Side-chain replacements in a nanobody against ribosomal protein L7AE

The target is LSU ribosomal protein L7AE from Eubacteriaceae: MLDELKAGIVVVGTRQTVKTVKANEARLVYLAKDADGHITDEVESACKNNNVEIIYVDSMEDLGQACGIERKTAAAALLKE

The starting nanobody, numbered sequentially along its chain: QVQLVESGGGVVQAGGSLRLSCAASGSIYNIDRMAWYRQAPGNVRRLVAAISTGDGATNYEDSVRGRFTISRDNAENTVSLQMNSLKPEDTAIYYCNVRQSFNGGYIIKMSWGQGTQVTVSS

A model of the two together, with the target as the first chain:
Amino acid sequence: MLDELKAGIVVVGTRQTVKTVKANEARLVYLAKDADGHITDEVESACKNNNVEIIYVDSMEDLGQACGIERKTAAAALLKE
Amino acid sequence: QVQLVESGGGVVQAGGSLRLSCAASGSIYNIDRMAWYRQAPGNVRRLVAAISTGDGATNYEDSVRGRFTISRDNAENTVSLQMNSLKPEDTAIYYCNVRQSFNGGYIIKMSWGQGTQVTVSS
Repeated sequence: MLDELKAGIVVVGTRQTVKTVKANEARLVYLAKDADGHITDEVESACKNNNVEIIYVDSMEDLGQACGIERKTAAAALLKE
Repeated sequence: QVQLVESGGGVVQAGGSLRLSCAASGSIYNIDRMAWYRQAPGNVRRLVAAISTGDGATNYEDSVRGRFTISRDNAENTVSLQMNSLKPEDTAIYYCNVRQSFNGGYIIKMSWGQGTQVTVSS
């Protein structure tokens, strides 16, 4: 998980993640397991429709820390090179 | 691409001190945070300390608060970690990290050093 975030450019936040997926610019998506169902449904639908793999992270706190952010984060996208 | 050059690791007795240093060069635009992470054998890489390049705010892992001090030299894009009262549990590979932030903080790139070993003997 952290190793893959290490090598690339990350877009942070649910809205920005979905936008990135729909633009075919996301290589991977990270989704927190404790995010609200509305958020998880939206992110999962976008990823399925665009054939983007989801890596699940235990909590929004863990995902925020992995992205280097001081706040809870529900979703993030690793950009294509 | 950001290049990170780390120094200051080594072997020290418990209760001793070490100072880690890391200089950032290359494509250093929009660095908004500098940090140290560590990875002990069999564990994941975890944040030790971070410092904001804007307001200088710091954040520490609970186990090091009061013993470690992160600092930054703005002019040289250098971050340092003063490690006092070292314990065997602090033994790990320490990695320098910089965060570049774009688009109002929604786009993030992290860069890492090669790591420097710190070994604390009892």

All structures and binding effects described here come from computation rather than measurement.

The first step is Y106D, in the binder's CDR3, and the variant's predicted binding trails that of the starting design. Tyr106 shares a backbone hydrogen bond with target Val12 and rests against target Gln16. Asp106 yields no reliable pose, so it is only an inference that a short, charged side chain covers this surface poorly. The starting design remains the current lead.

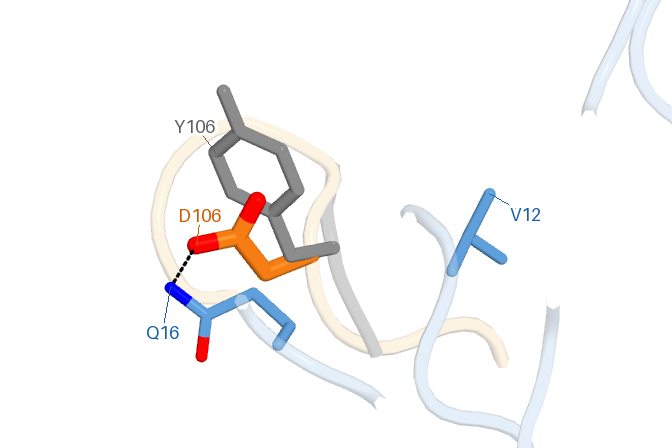
Y106D beside target Val12 and Gln16, with the old side chain gray, the new one orange and target residues blue. Dashes in these pictures mark polar contacts in a single prediction; the text follows the consensus of the predictions, so the two can differ.

The I107P variant is expected to lose affinity for the target. Binder Ile107 only grazes target Ile9, Val10 and Val11, yet the proline variant cannot be placed with confidence. Proline may distort a stretch of CDR3 whose flanking residues both pair with the backbone of a target strand. Isoleucine stays.

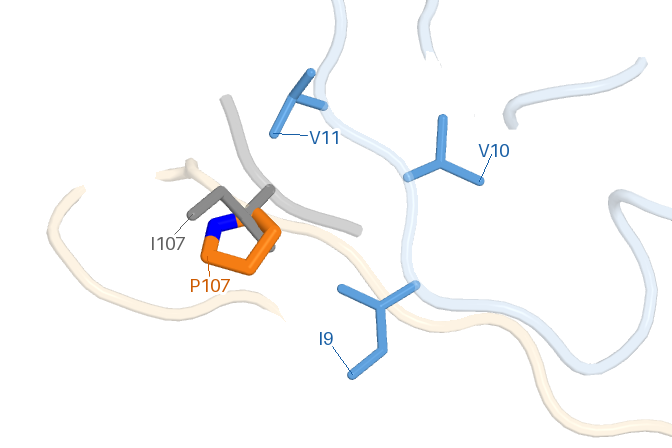
I107P with target Ile9, Val10 and Val11.

The K109S variant is modelled as a worse binder than the current lead. Lys109, also in CDR3, lies against target Ile9, while serine leaves the pose uncertain. Lysine's long hydrocarbon stem probably offers that hydrophobic residue a surface that serine cannot, and it is retained.

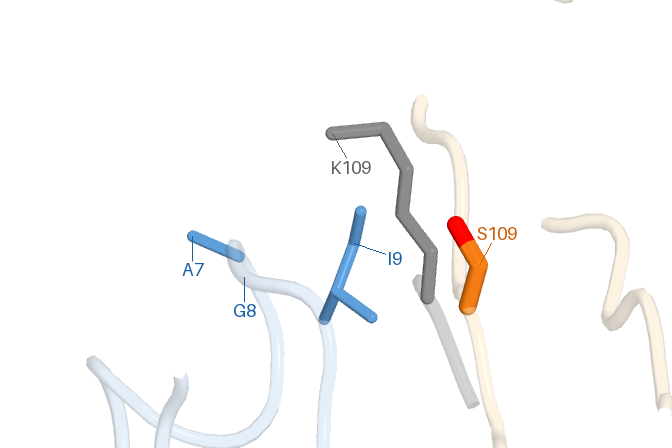
K109S with target Ala7, Gly8 and Ile9.

The predicted outcome of M110Q is a gain in binding. Met110 of CDR3 merely brushes target Lys6, Gly8, Cys67 and Gly68, whereas glutamine hydrogen-bonds to the backbone of target Ala66, near a helix end. Exposed backbone there plausibly suits an amide. Elsewhere, binder Arg33 gains a salt bridge with target Glu70, and binder Lys109 a hydrogen bond to the backbone of target Ala7. M110Q is carried forward.

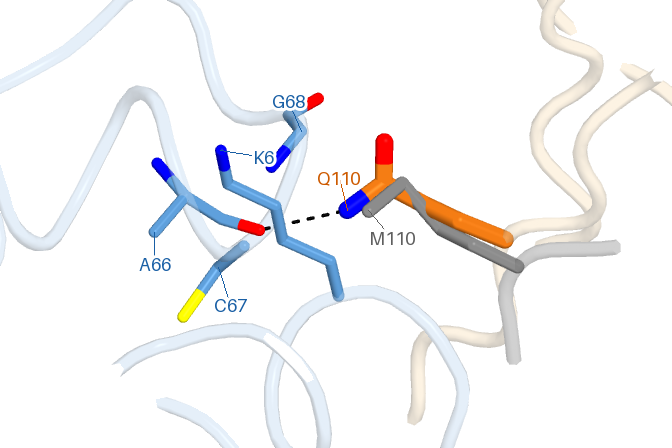
M110Q with target Lys6, Ala66, Cys67 and Gly68.

When introduced into this binder, Q110L impairs predicted binding. Leucine trades the hydrogen bond to target Ala66 for contact with target Leu5 and a backbone pairing with target Gly8. The pose shifts, and although binder Arg99 and Ile108 find extra packing, binder Arg33 and Arg99 both lose their salt bridges to target Glu70. The new contacts apparently do not repay the polar losses, so glutamine stays.

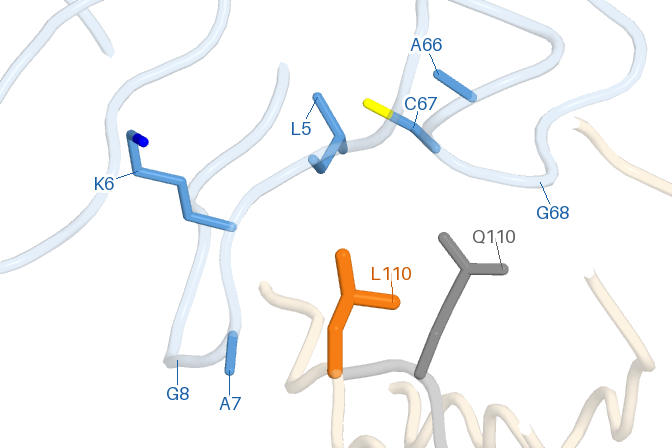
Q110L with target residues including Leu5, Gly8 and Ala66.

Applied to the current lead, K109Y is predicted to be highly detrimental. Binder Lys109 now hydrogen-bonds to the backbone of target Ala7, and no dependable pose emerges with tyrosine. Since serine also fared worse, the site may call for a flexible chain with a charged tip. Lysine is kept.

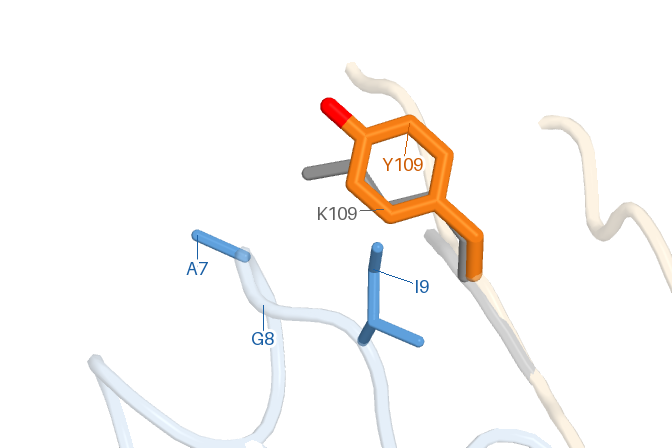
K109Y with target Ala7, Gly8 and Ile9.

Computed binding by the Y106M variant resembles that of the current lead. Methionine preserves both the backbone bond with target Val12 and the contact with target Gln16, although binder Arg33 stops packing against target Gly68. An aromatic ring seems unnecessary here, but the replacement is not adopted.

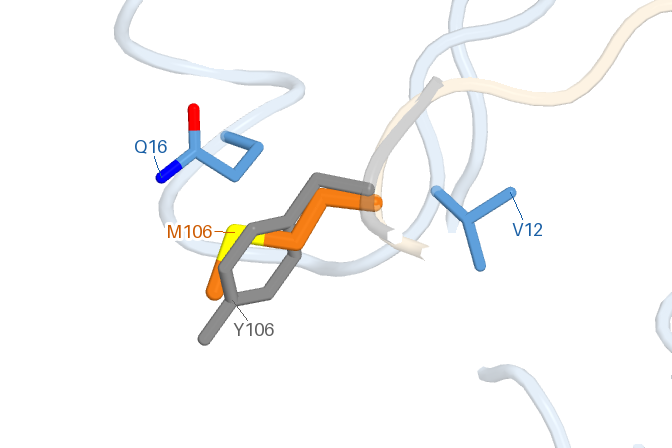
Y106M with target Val12 and Gln16.

The R33M variant, altered in CDR1, is expected to keep the affinity of the current lead. Binder Arg33 touches target Gly68 and pairs with target Glu70, while methionine scarcely reaches the glutamate. The salt bridge may be dispensable because binder Arg99 also pairs with that charge. Arg33 remains.

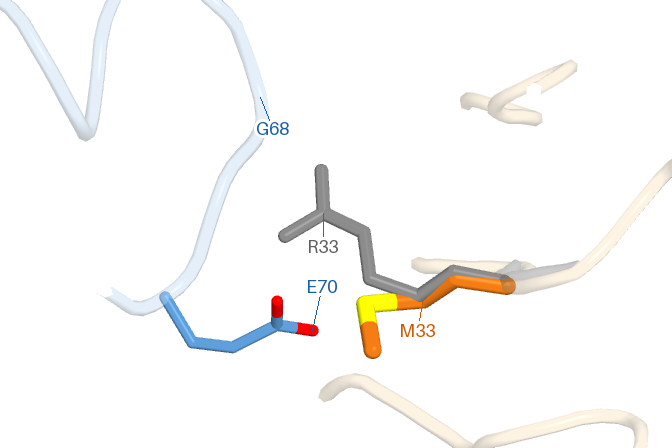
R33M with target Gly68 and Glu70.

In the next step, the R99T variant is predicted to be a better binder than the current lead. At this CDR3 position, threonine gives up the salt bridge to target Glu70 but still packs against target Gly68 and hydrogen-bonds to its backbone. Binder Arg33 now lies against Glu70, binder Asn59 in CDR2 hydrogen-bonds to it, and the backbone of binder Gly105 bonds to target Arg71. The smaller side chain may let these neighbours close around the target loop. R99T joins M110Q.

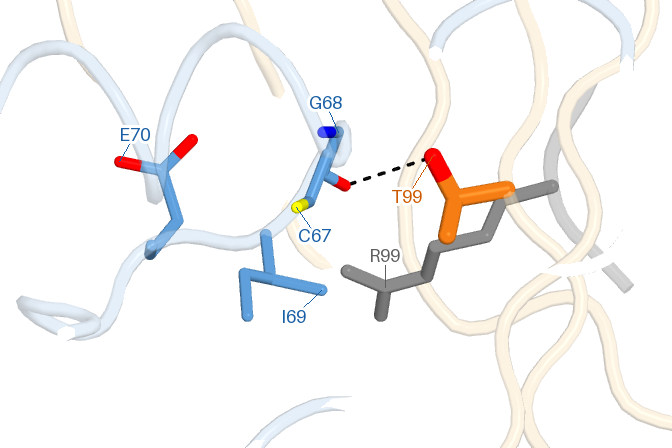
R99T with target Cys67, Gly68, Ile69 and Glu70.

The computed outcome of T99N is a large loss of binding. Asparagine makes the same kinds of contact with target Gly68 as threonine, so the local contacts do not explain it. Binder Lys109 gains packing against target Ile9, but binder Arg33 loses its packing against target Glu70, and binder Gln110 its hydrogen bond to the backbone of target Cys67. The damage may be indirect, and threonine stays.

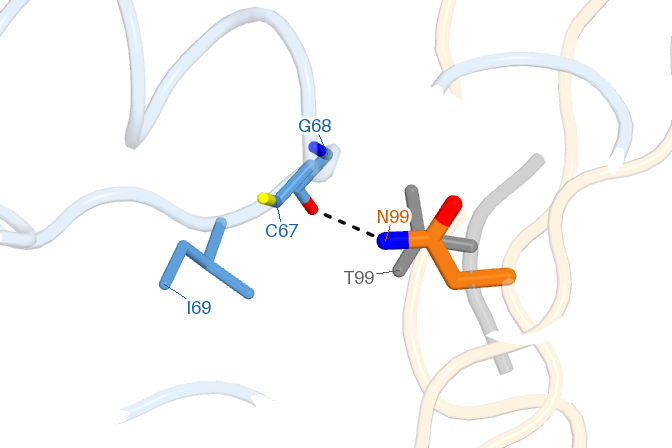
T99N with target Cys67, Gly68 and Ile69.

Introducing I108R severely impairs modelled binding. Ile108 of CDR3 pairs with the backbone of target Val10 and nestles against target Val12 and Ile69. Arginine keeps these contacts and adds hydrogen bonds to the backbone of target Cys67 and Gly68, but binder Thr99, Gly105 and Gln110 lose bonds to the target. It probably displaces existing partners while bringing charge into a hydrophobic patch. The replacement is dropped.

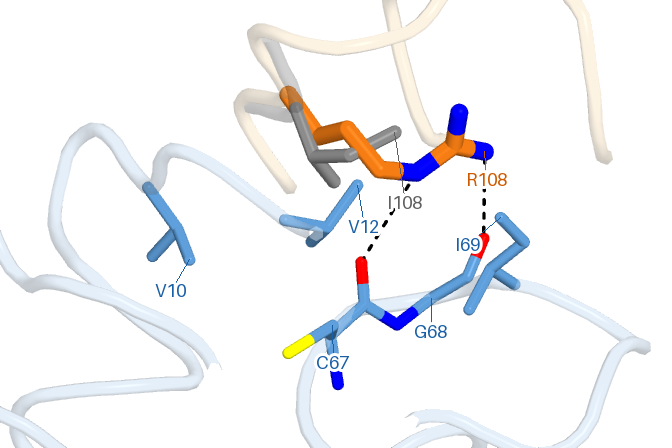
I108R with target Val10, Val12, Cys67, Gly68 and Ile69.

T99I is predicted to be strongly detrimental to binding. Isoleucine is branched like threonine and still touches target Gly68, but it lacks the hydroxyl, and the hydrogen bond disappears. Binder Arg33 also loses its bond to Gly68 and its hold on target Glu70, although binder Lys109 gains contact with target Ile9. The position seems to need both compactness and polarity, and Thr99 is retained.

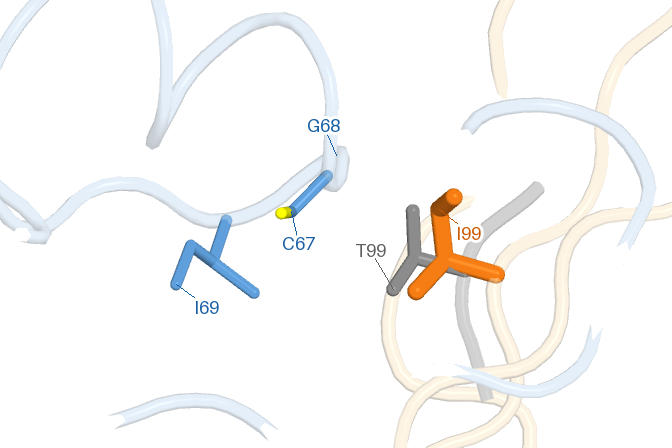
T99I with target Cys67, Gly68 and Ile69.

Predicted binding by the R33L variant trails that of the current lead. Binder Arg33 by now lies along target Gly68, Ile69 and Glu70, bonding to the glycine backbone and pairing with the glutamate. Leucine keeps only packing against Glu70, and binder Asn59 loses its bond to that residue. Arg33 stays, and it probably matters more than when methionine was tolerated, since its contacts have grown and Arg99 is gone.

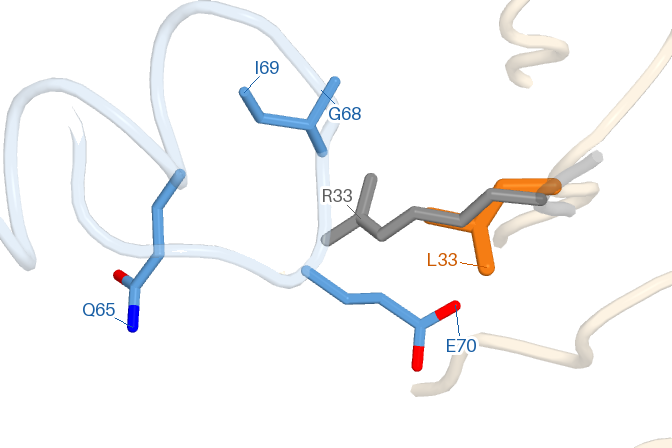
R33L with target Gln65, Gly68, Ile69 and Glu70.

The Y106F variant is expected to match the affinity of the current lead. Phenylalanine maintains the backbone bond with target Val12 and the contact with target Gln16, suggesting that the tyrosine hydroxyl adds little. The current lead is unchanged.

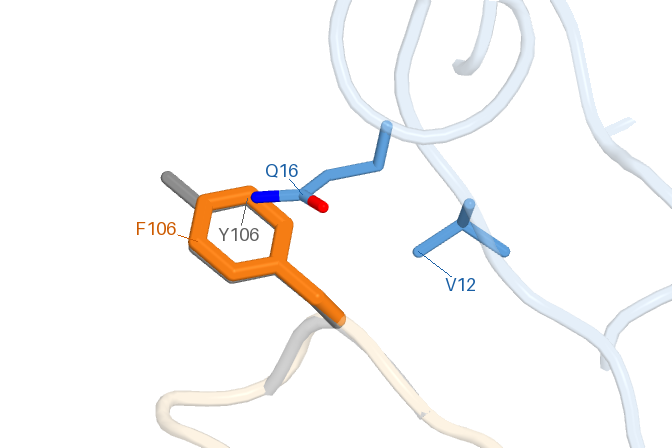
Y106F with target Val12 and Gln16.

The Y106R variant is computed to be as good a binder as the current lead. Arginine retains the contacts with target Val12 and Gln16, and its closeness to the like charge of target Arg15 brings no evident net cost. Its long stem may stand in for the ring. Tyrosine is kept.

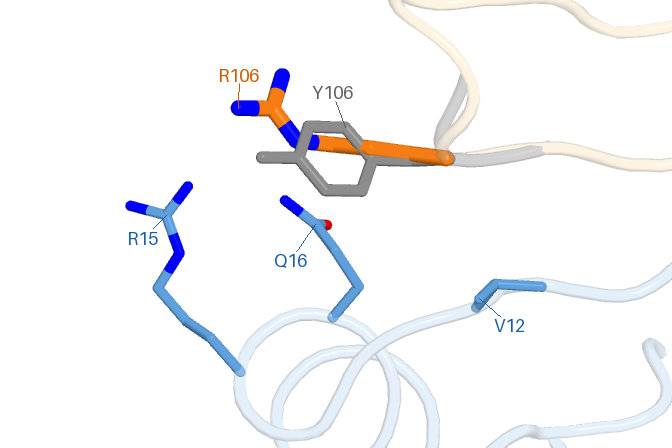
Y106R with target Val12, Arg15 and Gln16.

The predicted outcome of G105N is no real change in binding. This CDR3 residue hydrogen-bonds to target Arg71 through its backbone whether it is glycine or asparagine, and the added amide finds no partner on the target. Glycine remains.

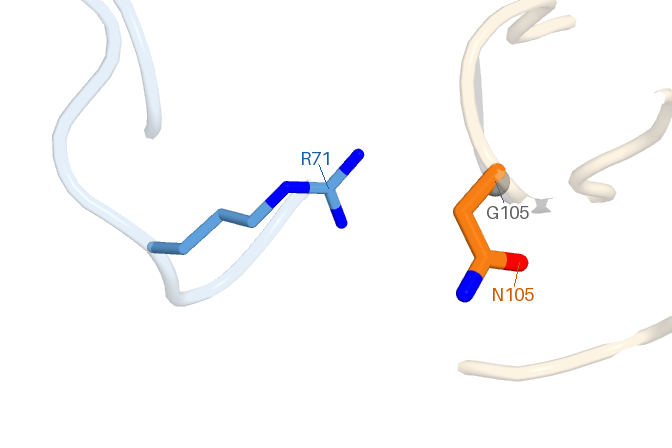
G105N with target Arg71.

When introduced into the current lead, R33I weakens predicted binding. Isoleucine touches target Ile69 and Glu70 but supplies neither arginine's salt bridge nor its hydrogen bond to target Gly68, and binder Asn59 again loses its bond to Glu70. As with leucine, hydrophobic contact seems a poor substitute for this polar network. Arginine stays.

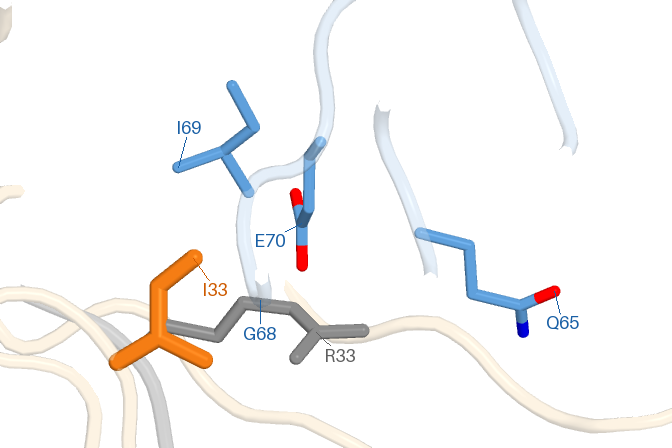
R33I with target Gln65, Gly68, Ile69 and Glu70.

Applied to this binder, I108F is predicted to be beneficial. Phenylalanine keeps the backbone pairing with target Val10 and the packing against target Val12 and Ile69, while binder Ile107 settles onto target Val11. The larger, uncharged ring plausibly covers the hydrophobic patch more fully. I108F is carried forward.

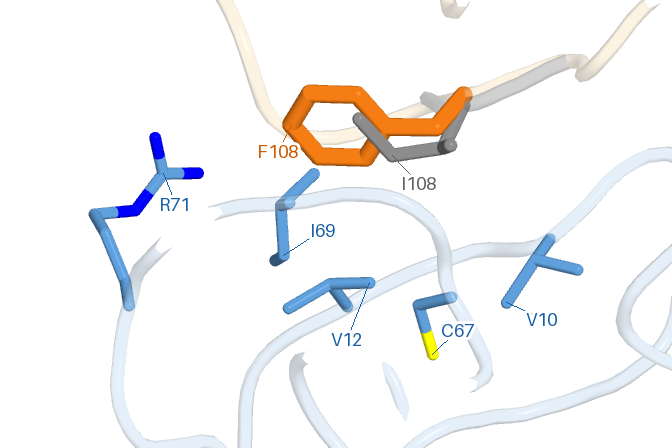
I108F with target Val10, Val12, Cys67, Ile69 and Arg71.

The best design overall combines R99T, I108F and M110Q. Its interface is modelled with confidence, and it is predicted to bind far better than the starting nanobody.

Its sequence is: QVQLVESGGGVVQAGGSLRLSCAASGSIYNIDRMAWYRQAPGNVRRLVAAISTGDGATNYEDSVRGRFTISRDNAENTVSLQMNSLKPEDTAIYYCNVTQSFNGGYIFKQSWGQGTQVTVSS

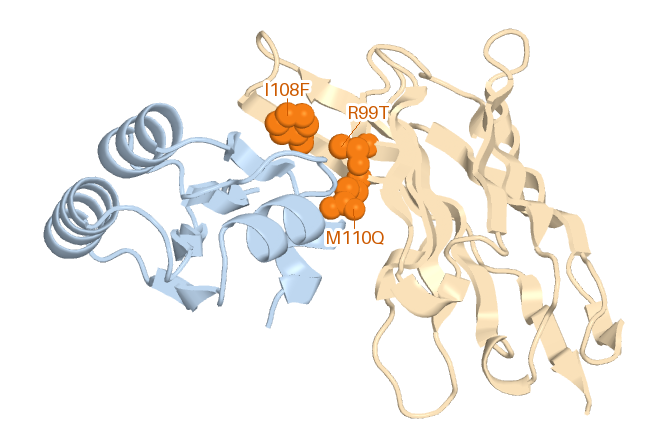
The final complex, with the target pale blue, the binder pale orange and the side chains of R99T, I108F and M110Q as orange spheres.

The predictions favor a binder whose CDR3 pairs, through the backbone of residues 106 and 108, with the target strand at Val12 and Val10. Binder position 108 does best with a large hydrophobic side chain against target Val12 and Ile69, and poorly with arginine. Binder position 106 accepts tyrosine, phenylalanine, methionine or arginine, but aspartate there and proline at 107 are best avoided. At 109, lysine is preferred to serine or tyrosine.

Around target Ala66 to Glu70, the predictions favor well-fitted polar groups. Binder position 110 prefers glutamine, which bonds to the target backbone, over methionine or leucine. Position 99 prefers threonine over arginine, and strongly over asparagine or isoleucine. With that threonine in place, binder Arg33 is worth keeping to engage target Glu70 alongside binder Asn59, and branched hydrophobic replacements at 33 are disfavored.